Client: My target is subunit S of a restriction endonuclease from Bacillota. The nanobody's site spans helices, loops and a little strand.

Target sequence: MEMMKLSEFVEFIQGINPSRAEKQFGNQEINYYGQASFDEDYRNHNEATQEEKKNDVFDSEVSLNRGNVVISNSLQRATLVSEKHVGKVLSLNFTKVKFKNEAIDRRYFLYLFNSHKEVQRQKERELQGTGPILRLTKQSLEQLVIPIVPLTEQKRIGLIYIESLKLQTKLSEYAQLLEQFTGTMLENTLEG

Starting nanobody: EVQLLESGGGEVQPGGSLRLSCAASGFTYDNYEESWYRQAPGKQREWVSEIWYDGDTDYAESVKGRFTISRDNAKNTLYLQMSSLRAEDTAVYYCAKDYMTDDDKGYVHWGQGTLVTVKP

Predicted complex (target, then binder):
């Protein structure tokens, strides 16, 4: 299996802080994409579309489109940006992944970044020696290597990843229902 | 009340060095980024350098290798060590502290500025 540097296929765009956003966008009201936005998108990314849709709020690399891929540097996880957060400005602690071409399927990327064991080991190695705060940097992201397979296989793996997340959600719901049923049954036994 | 006060500016010959300080008071936020900006006469304010809460640093290309940002958390003070100064570094230098809340709102606190003059 061929391993290649991720940076050959993507560019990493670092988010900006409020002082840079004020300079770039002036006195306009700025809606930031931060931890709250990321958590919502990450929780729901098994339902997100990877089809990109340009926003018309800001013409900037740090303004987000639906279907953009965003990394939380501190959580070391990636998500797709949902329609709800289109036009928001990518903030501190987040990195946008800009795909140079169609060589990498975005759901395949999400699988690799969020779940693939070898990529997880690489991320952990890049964080060693960074002190008490564990954040991926642009330099550390540029050191990552990923397995390259044909695009049709990437799309298949990406779909399996998404379906696995959907199944995990359903199993969690089933486990919750079973716990409720068992609790009701035990309560009835004590009363009866 | 949050206050930022820059100091350490002055006149210097080309090739000289200065260290700027930014003393913070009343600051209560734990997750902030600290930055230096500068504004030359007749020009827009430009970003110079930043240090993140985890200690990572970044610099504008025009100052890489010549300027070093650092901080002393015990003294709540941000520093900019400037070396190999050039006439084009003449500007009023400002510190800024950036803060993002858990609900994705952003705030900036600016200092009053300190003048650095590099004689031609």
């Amino acid at each position: 299996m061929e391993m290649m540097k991720l940076s050959e296929f993507v560019e990493f765009i670092q988010g900006i802080n409020p002082s840079r956003a004020e300079k770039q966008f002036g006195n306009q009201e700025i809606n930031y994409y931060g931890q709250a936005s990321f958590d919502e998108d990450y929780r729901n990314h098994n339902e997100a579309t990877q089809e990109e849709k340009k926003n018309d709020v800001f013409d900037s690399e740090v303004s987000l489109n639906r279907g953009n891929v965003v990394i939380s540097n501190s959580l070391q996880r990636a998500t797709l940006v949902s329609e709800k957060h289109v036009g928001k400005v990518l903030s501190l602690n987040f990195t946008k992944v800009k795909f140079k071409n169609e060589a990498i399927d975005r759901r395949y990327f999400l699988y690799l970044f969020n779940s693939h064991k070898e990529v997880q080991r690489q991320k952990e190695r890049e964080l060693q020696g960074t002190g008490p705060i564990l954040r991926l940097t642009k330099q550390s992201l540029e050191q990552l290597v990923i397995p390259i397979v044909p695009l049709t296989e990437q799309k298949r793996i990406g779909l399996i990843y998404i379906e696995s997340l959907k199944l995990q959600t359903k199993l969690s719901e089933y486990a919750q229902l079973l716990e409720q049923f068992t609790g009701t049954m035990l309560e009835n036994t004590l009363e009866g | 009340e949050v206050q930022l006060l820059e100091s350490g500016g002055g006149e210097v010959q080309p090739g000289g060095s200065l260290r700027l300080s930014c003393a913070a008071s009343g600051f209560t936020y734990d997750n902030y980024e600290e930055s230096w900006y500068r504004q030359a006469p007749g020009k827009q304010r430009e970003w110079v350098s930043e240090i993140w809460y985890d200690g990572d640093t970044d610099y504008a290309e025009s100052v890489k290798g010549r300027f070093t940002i650092s901080r002393d958390n015990a003294k709540n003070t941000l520093y900019l060590q400037m070396s190999s100064l050039r006439a084009e570094d003449t500007a009023v230098y400002y510190c800024a502290k950036d803060y993002m809340t858990d609900d994705d709102k952003g705030y900036v606190h600016w200092g009053q500025g300190t003048l650095v003059t590099v004689k031609p």

Consultant: All structures and binding effects here are model predictions, and experiments might disagree. Numbering is sequential along each chain, not by antibody convention. Substitutions are always in the binder, and the residues they contact are the target's.

Client: What about Ser35 to Met, Tyr53 to Asp and Tyr107 to Asp?

Consultant: Tyr53 rests against target Ile133 and Arg135, while Ser35 grazes Asn17 and Tyr107 grazes Pro18. The design ranks far below the start, with no reliable pose. Lost aromatic packing may contribute.

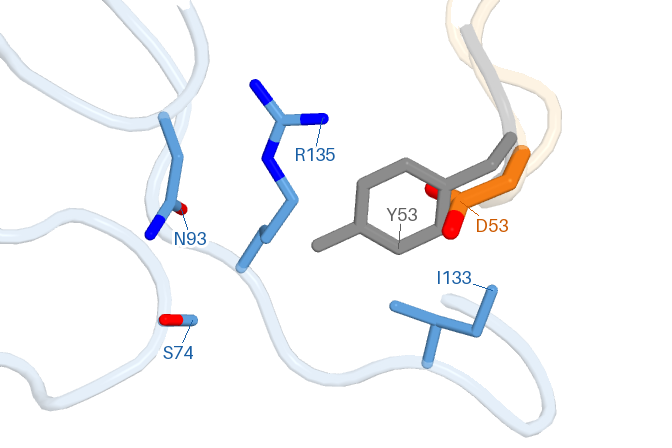
Tyr53 to Asp, overlaid on the starting pose near target Ile133 and Arg135, with the old side chain gray, the new orange and the target blue. Only one of the repeated predictions is pictured each time, with dashes for its possible hydrogen bonds; the discussion ignores those that don't recur across predictions.

Client: Glu50 to Met, Asp98 to Leu and Met100 to Tyr?

Consultant: Glu50 forms a salt bridge with target Arg20, Asp98 hydrogen-bonds to Ser19, and Met100 meets Pro18, Tyr32 and Ser91. This ranks far lower and cannot be placed confidently, perhaps because two polar anchors disappear.

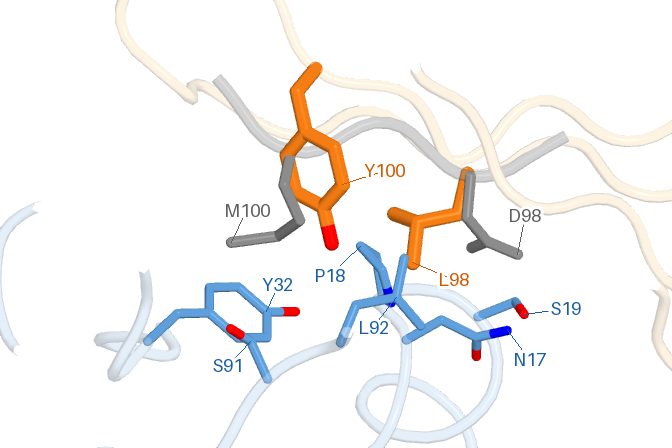
Met100 to Tyr and Asp98 to Leu, overlaid on the starting pose near target Ser19 and Tyr32.

Client: Glu50 to Asp alone?

Consultant: Glu50 pairs with target Arg20. Shortening it is predicted to stabilize the complex, so this becomes the parent, the design carried forward. The salt bridge persists, possibly with less flexibility to surrender on binding.

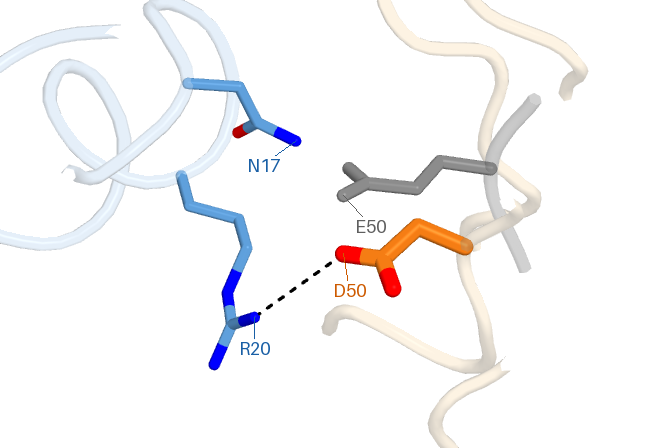
Glu50 to Asp beside target Asn17 and Arg20.

Client: Ser35 to Thr, Tyr99 to Phe and Asp104 to Glu?

Consultant: Ser35 and Tyr99 hardly reach the target, but Asp104 hydrogen-bonds to its backbone from Gly34 to Ser37. The design ranks far lower, its pose uncertain. Aspartate suits the exposed amides at a helix's start, and glutamate may overreach.

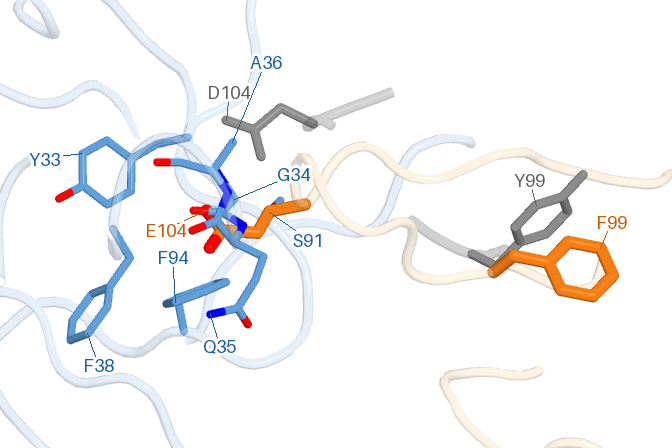
Asp104 to Glu and Tyr99 to Phe, overlaid on the parent's pose near target Gly34, Ala36 and Ser91.

Client: Asn31 to Asp, Tyr53 to Ile and Asp54 to Ser?

Consultant: Asn31 brushes target Arg135, Tyr53 contacts Arg135 and the Leu136 backbone, and Asp54 meets Thr137. This ranks higher and becomes the parent. Asp31 gains a salt bridge to Arg135, Ile53 covers Ile133 and Arg135, and Ser54 stays against Thr137. Charge pairing or packing could be responsible.

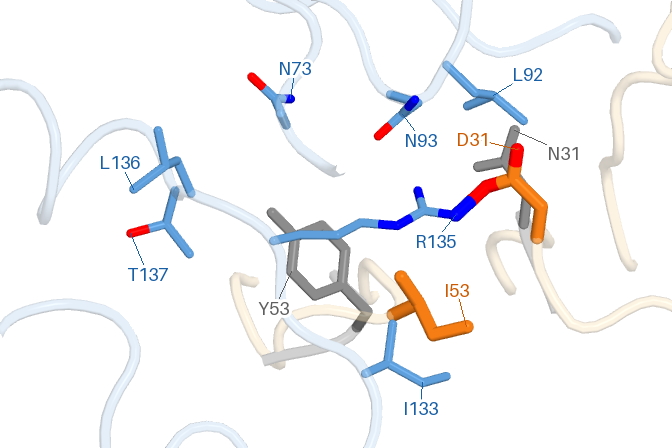
Tyr53 to Ile and Asn31 to Asp near target Ile133 and Arg135.

Client: Asp50 to Thr, Trp52 to Ser and Asp98 to Phe?

Consultant: Asp50 pairs with target Arg20, Trp52 lies against Gln14 and Leu92, and Asp98 bonds to Ser19. The set is predicted to destabilize the complex greatly. Thr50 loses the salt bridge, Ser52 has no lasting contact, and Phe98 packs without hydrogen bonds. Each loss could matter.

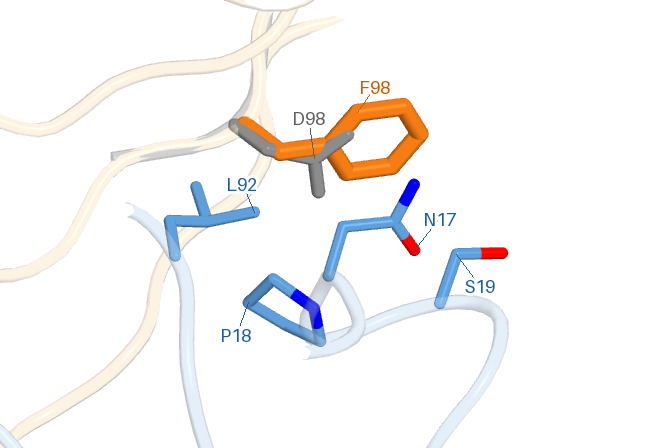
Asp98 to Phe beside target Asn17, Pro18 and Ser19.

Client: Met100 to Val alone?

Consultant: Met100 sits against target Tyr32, Ser91 and Leu92. Valine ranks lower. It trades Leu92 for Pro18, and may fill this patch less fully.

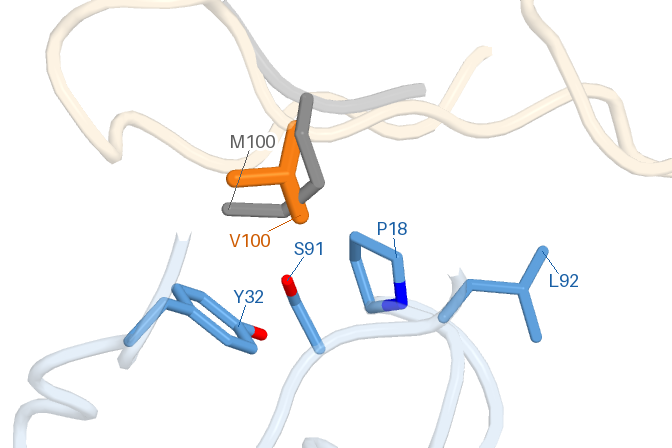
Met100 to Val among target Pro18, Tyr32, Ser91 and Leu92.

Client: Asp31 to Glu, Asp56 to Arg and Gly106 to Lys?

Consultant: Asp31 pairs with target Arg135, Asp56 meets Thr137, and Gly106 skims Pro18 and Tyr32. The result ranks far lower, without a dependable pose. Added positive charge may suit this arginine-bearing site poorly.

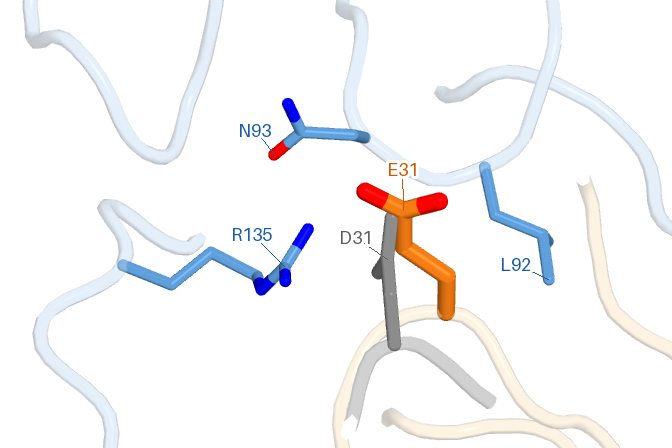
Asp31 to Glu near target Leu92, Asn93 and Arg135.

Client: Glu33 to Thr, Trp52 to Ser and Asp104 to Ala?

Consultant: Glu33 pairs with target Arg135 and, like Trp52, contacts Leu92; Asp104 holds the helix start. This ranks lower. Thr33 meets Asn17 and Leu92, but Ser52 disengages and Ala104 loses the hydrogen bonds, both plausible costs.

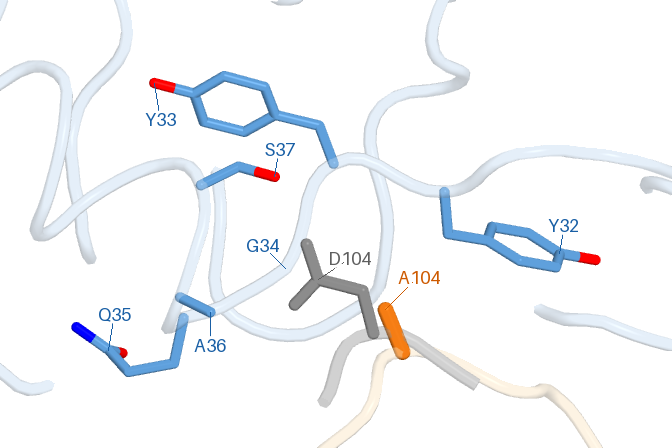
Asp104 to Ala beside target Gly34 through Ser37.

Client: Trp52 to Tyr, Ser54 to Asp and Tyr107 to Glu?

Consultant: Trp52 covers target Gln14 and Leu92, Ser54 meets Thr137, and Tyr107 grazes Pro18. Together, the substitutions are predicted to destabilize the complex. Tyr52 hydrogen-bonds to Arg20, whose backbone loses its bond to binder Tyr37. The exchange may not repay the lost tryptophan packing.

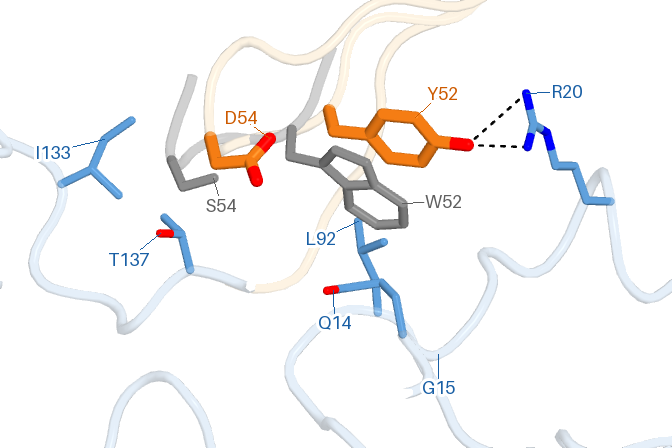
Trp52 to Tyr and Ser54 to Asp near target Gln14, Arg20 and Thr137.

Client: Asp56 to Leu, Asp98 to Leu and Gly106 to Met?

Consultant: Asp56 contacts target Thr137, Asp98 bonds to Ser19, and Gly106 skims Pro18. The design ranks far lower and has no trustworthy placement. Leucine's inability to bond to Ser19 is one suspect.

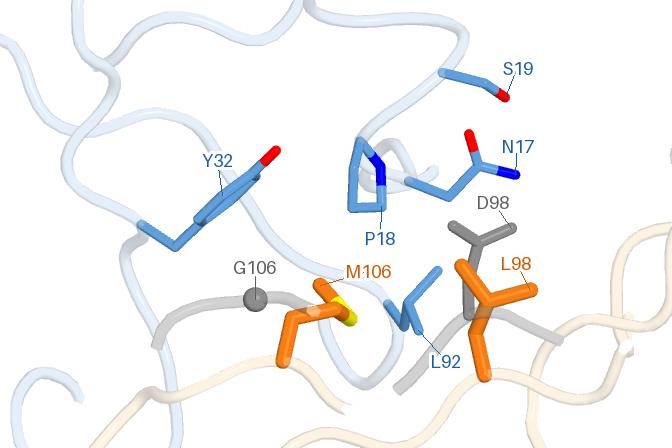
Asp98 to Leu and Gly106 to Met near target Pro18, Ser19 and Tyr32.

Client: Asp50 to Tyr, Ile53 to Trp and Asp103 to Glu?

Consultant: Asp50 pairs with target Arg20, Ile53 covers Ile133 and Arg135, and Asp103 brushes Ala36. This ranks lower. Tyr50 merely leans on Arg20, which loses contacts with binder Tyr37 and Trp47, and Trp53 keeps only Arg135. Bulk apparently replaces charge pairing poorly.

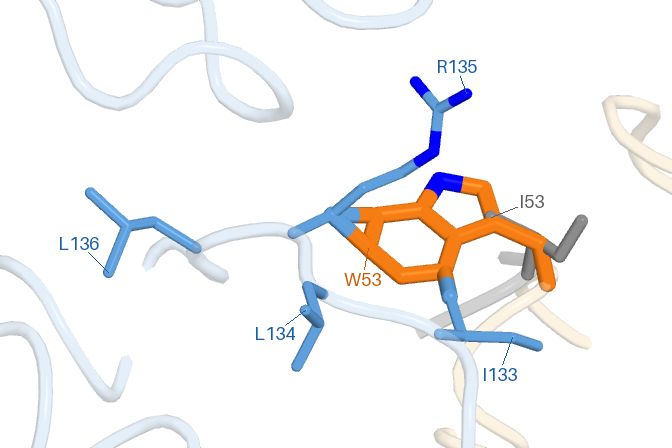
Ile53 to Trp beside target Ile133 and Arg135.

Client: Asp56 to Thr, Asp58 to Glu and Asp102 to Leu?

Consultant: Asp56 meets target Thr137, Asp58 pairs with Arg20, and Asp102 grazes Gln35 and Ala36. The rank is essentially unchanged, so the parent stays. Glu58 keeps the bridge, while Leu102 contacts Gln35 and bonds backbone to backbone with Ala36, perhaps offsetting Thr56's looser contact.

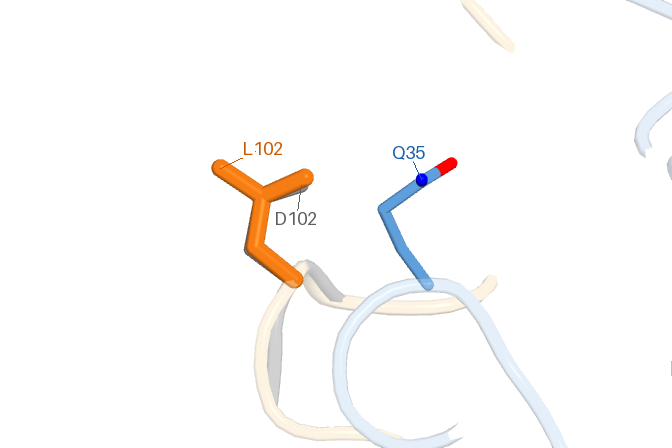
Asp102 to Leu beside target Gln35.

Client: Asp98 to Gln, Gly106 to Ile and Val108 to Tyr?

Consultant: Asp98 and Val108 both sit against target Pro18 and Ser19, with Gly106 at the edge. Strong destabilization is predicted, and the pose is unresolved. Larger side chains may crowd this helix.

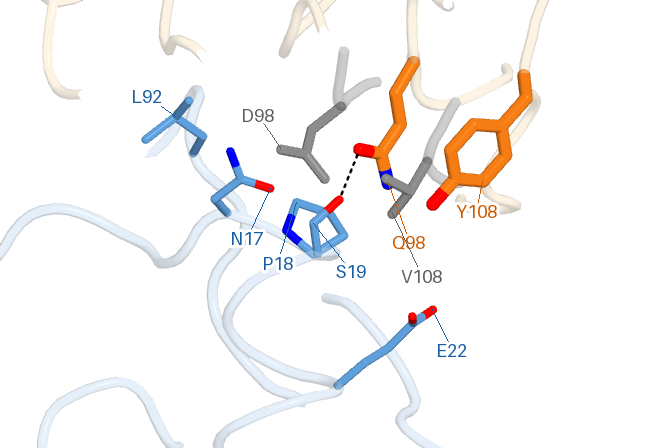
Asp98 to Gln and Val108 to Tyr near target Pro18, Ser19 and Glu22.

Client: Asp31 to Asn, Glu33 to Val and Met100 to Val?

Consultant: Both acids pair with target Arg135, and Glu33 and Met100 contact Leu92. The combination ranks higher and becomes the parent. Asn31 rests on Arg135, Val33 on Asn17 and Leu92, and Val100 on Pro18, Tyr32 and Ser91; binder Asp98 gains a hydrogen bond to Asn17. Since Val100 alone ranks lower, context seems to matter. Nonpolar Val33 may suit Leu92, though its effect is not isolated.

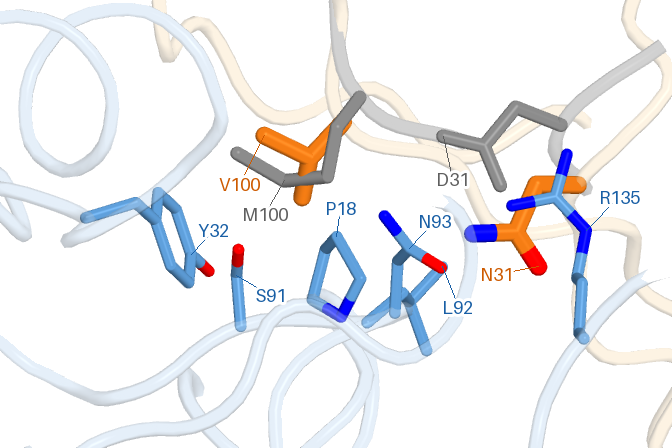
Met100 to Val and Asp31 to Asn near target Tyr32, Leu92 and Arg135.

Client: Binder Tyr32 to Ser, Ser54 to Arg and Asp98 to Thr?

Consultant: The first two lightly touch target Leu92 and Thr137, respectively; Asp98 bonds to Asn17 and Ser19. This ranks far lower, with no convincing pose. Threonine probably cannot reproduce the carboxylate's bonds.

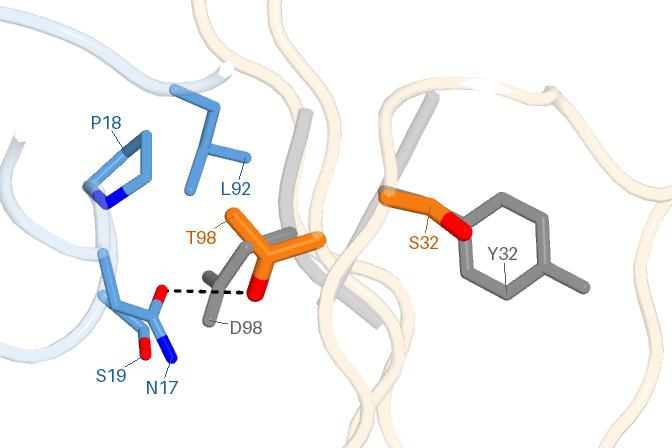
Asp98 to Thr and binder Tyr32 to Ser near target Asn17, Ser19 and Leu92.

Client: Asn31 to Trp, Asp58 to Tyr and Tyr99 to Val?

Consultant: Asn31 rests on target Arg135, Asp58 now only grazes Arg20, and Tyr99 brushes Pro18 and Leu92. The design ranks lower. Trp31 adds Ser74 and Asn93, Tyr58 disengages, and Val99 stays peripheral. These contacts do not explain the drop.

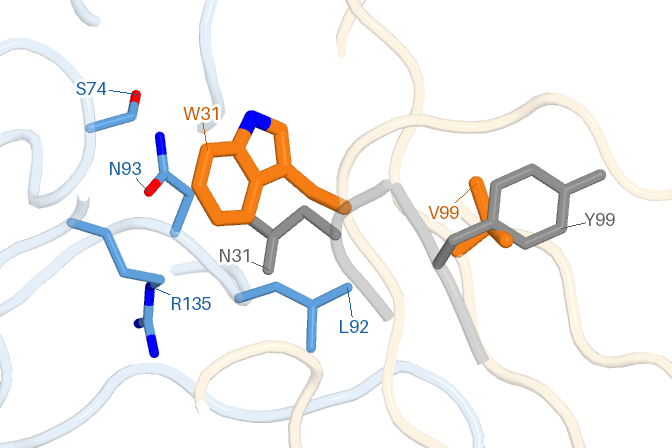
Asn31 to Trp and Tyr99 to Val near target Ser74, Leu92 and Arg135.

Client: Which design is best overall?

Consultant: The one carrying Glu33 to Val, Glu50 to Asp, Tyr53 to Ile, Asp54 to Ser and Met100 to Val. It ranks far higher than the start, with moderate confidence in its predicted interface.

Its sequence: EVQLLESGGGEVQPGGSLRLSCAASGFTYDNYVESWYRQAPGKQREWVSDIWISGDTDYAESVKGRFTISRDNAKNTLYLQMSSLRAEDTAVYYCAKDYVTDDDKGYVHWGQGTLVTVKP

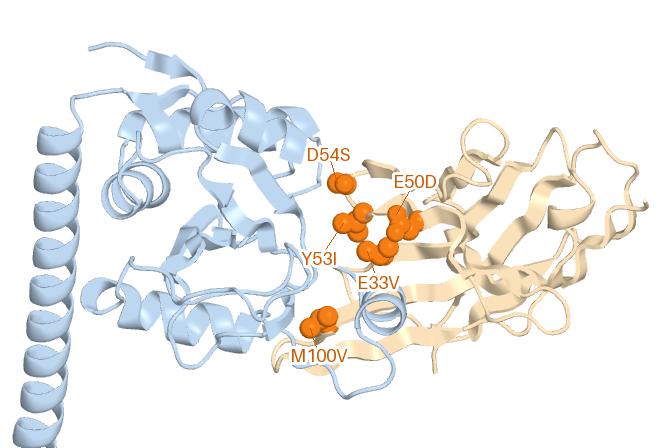
The final complex, with the target pale blue, the binder pale orange and side chains differing from the start as orange spheres.

Client: What does this target want from a binder?

Consultant: The predictions favor short acids at three binder positions: Asp50 in CDR2 for target Arg20 and, in CDR3, Asp98 for Asn17 and Ser19 and Asp104 for the Gly34 to Ser37 backbone. Only Asp50's advantage is isolated, but every design replacing Asp98 ranks far lower.

Around these they favor nonpolar packing: binder Val33 and Trp52 on target Leu92, Val100 and Val108 on Pro18, and framework Tyr37, Trp47 and Trp110 along Ser19 and Arg20. Val100 is favored only alongside its companion substitutions. With the caution that grouped substitutions share the blame, the predictions argue against removing or lengthening the three acids, replacing Trp52, crowding target Pro18 or adding positive charge.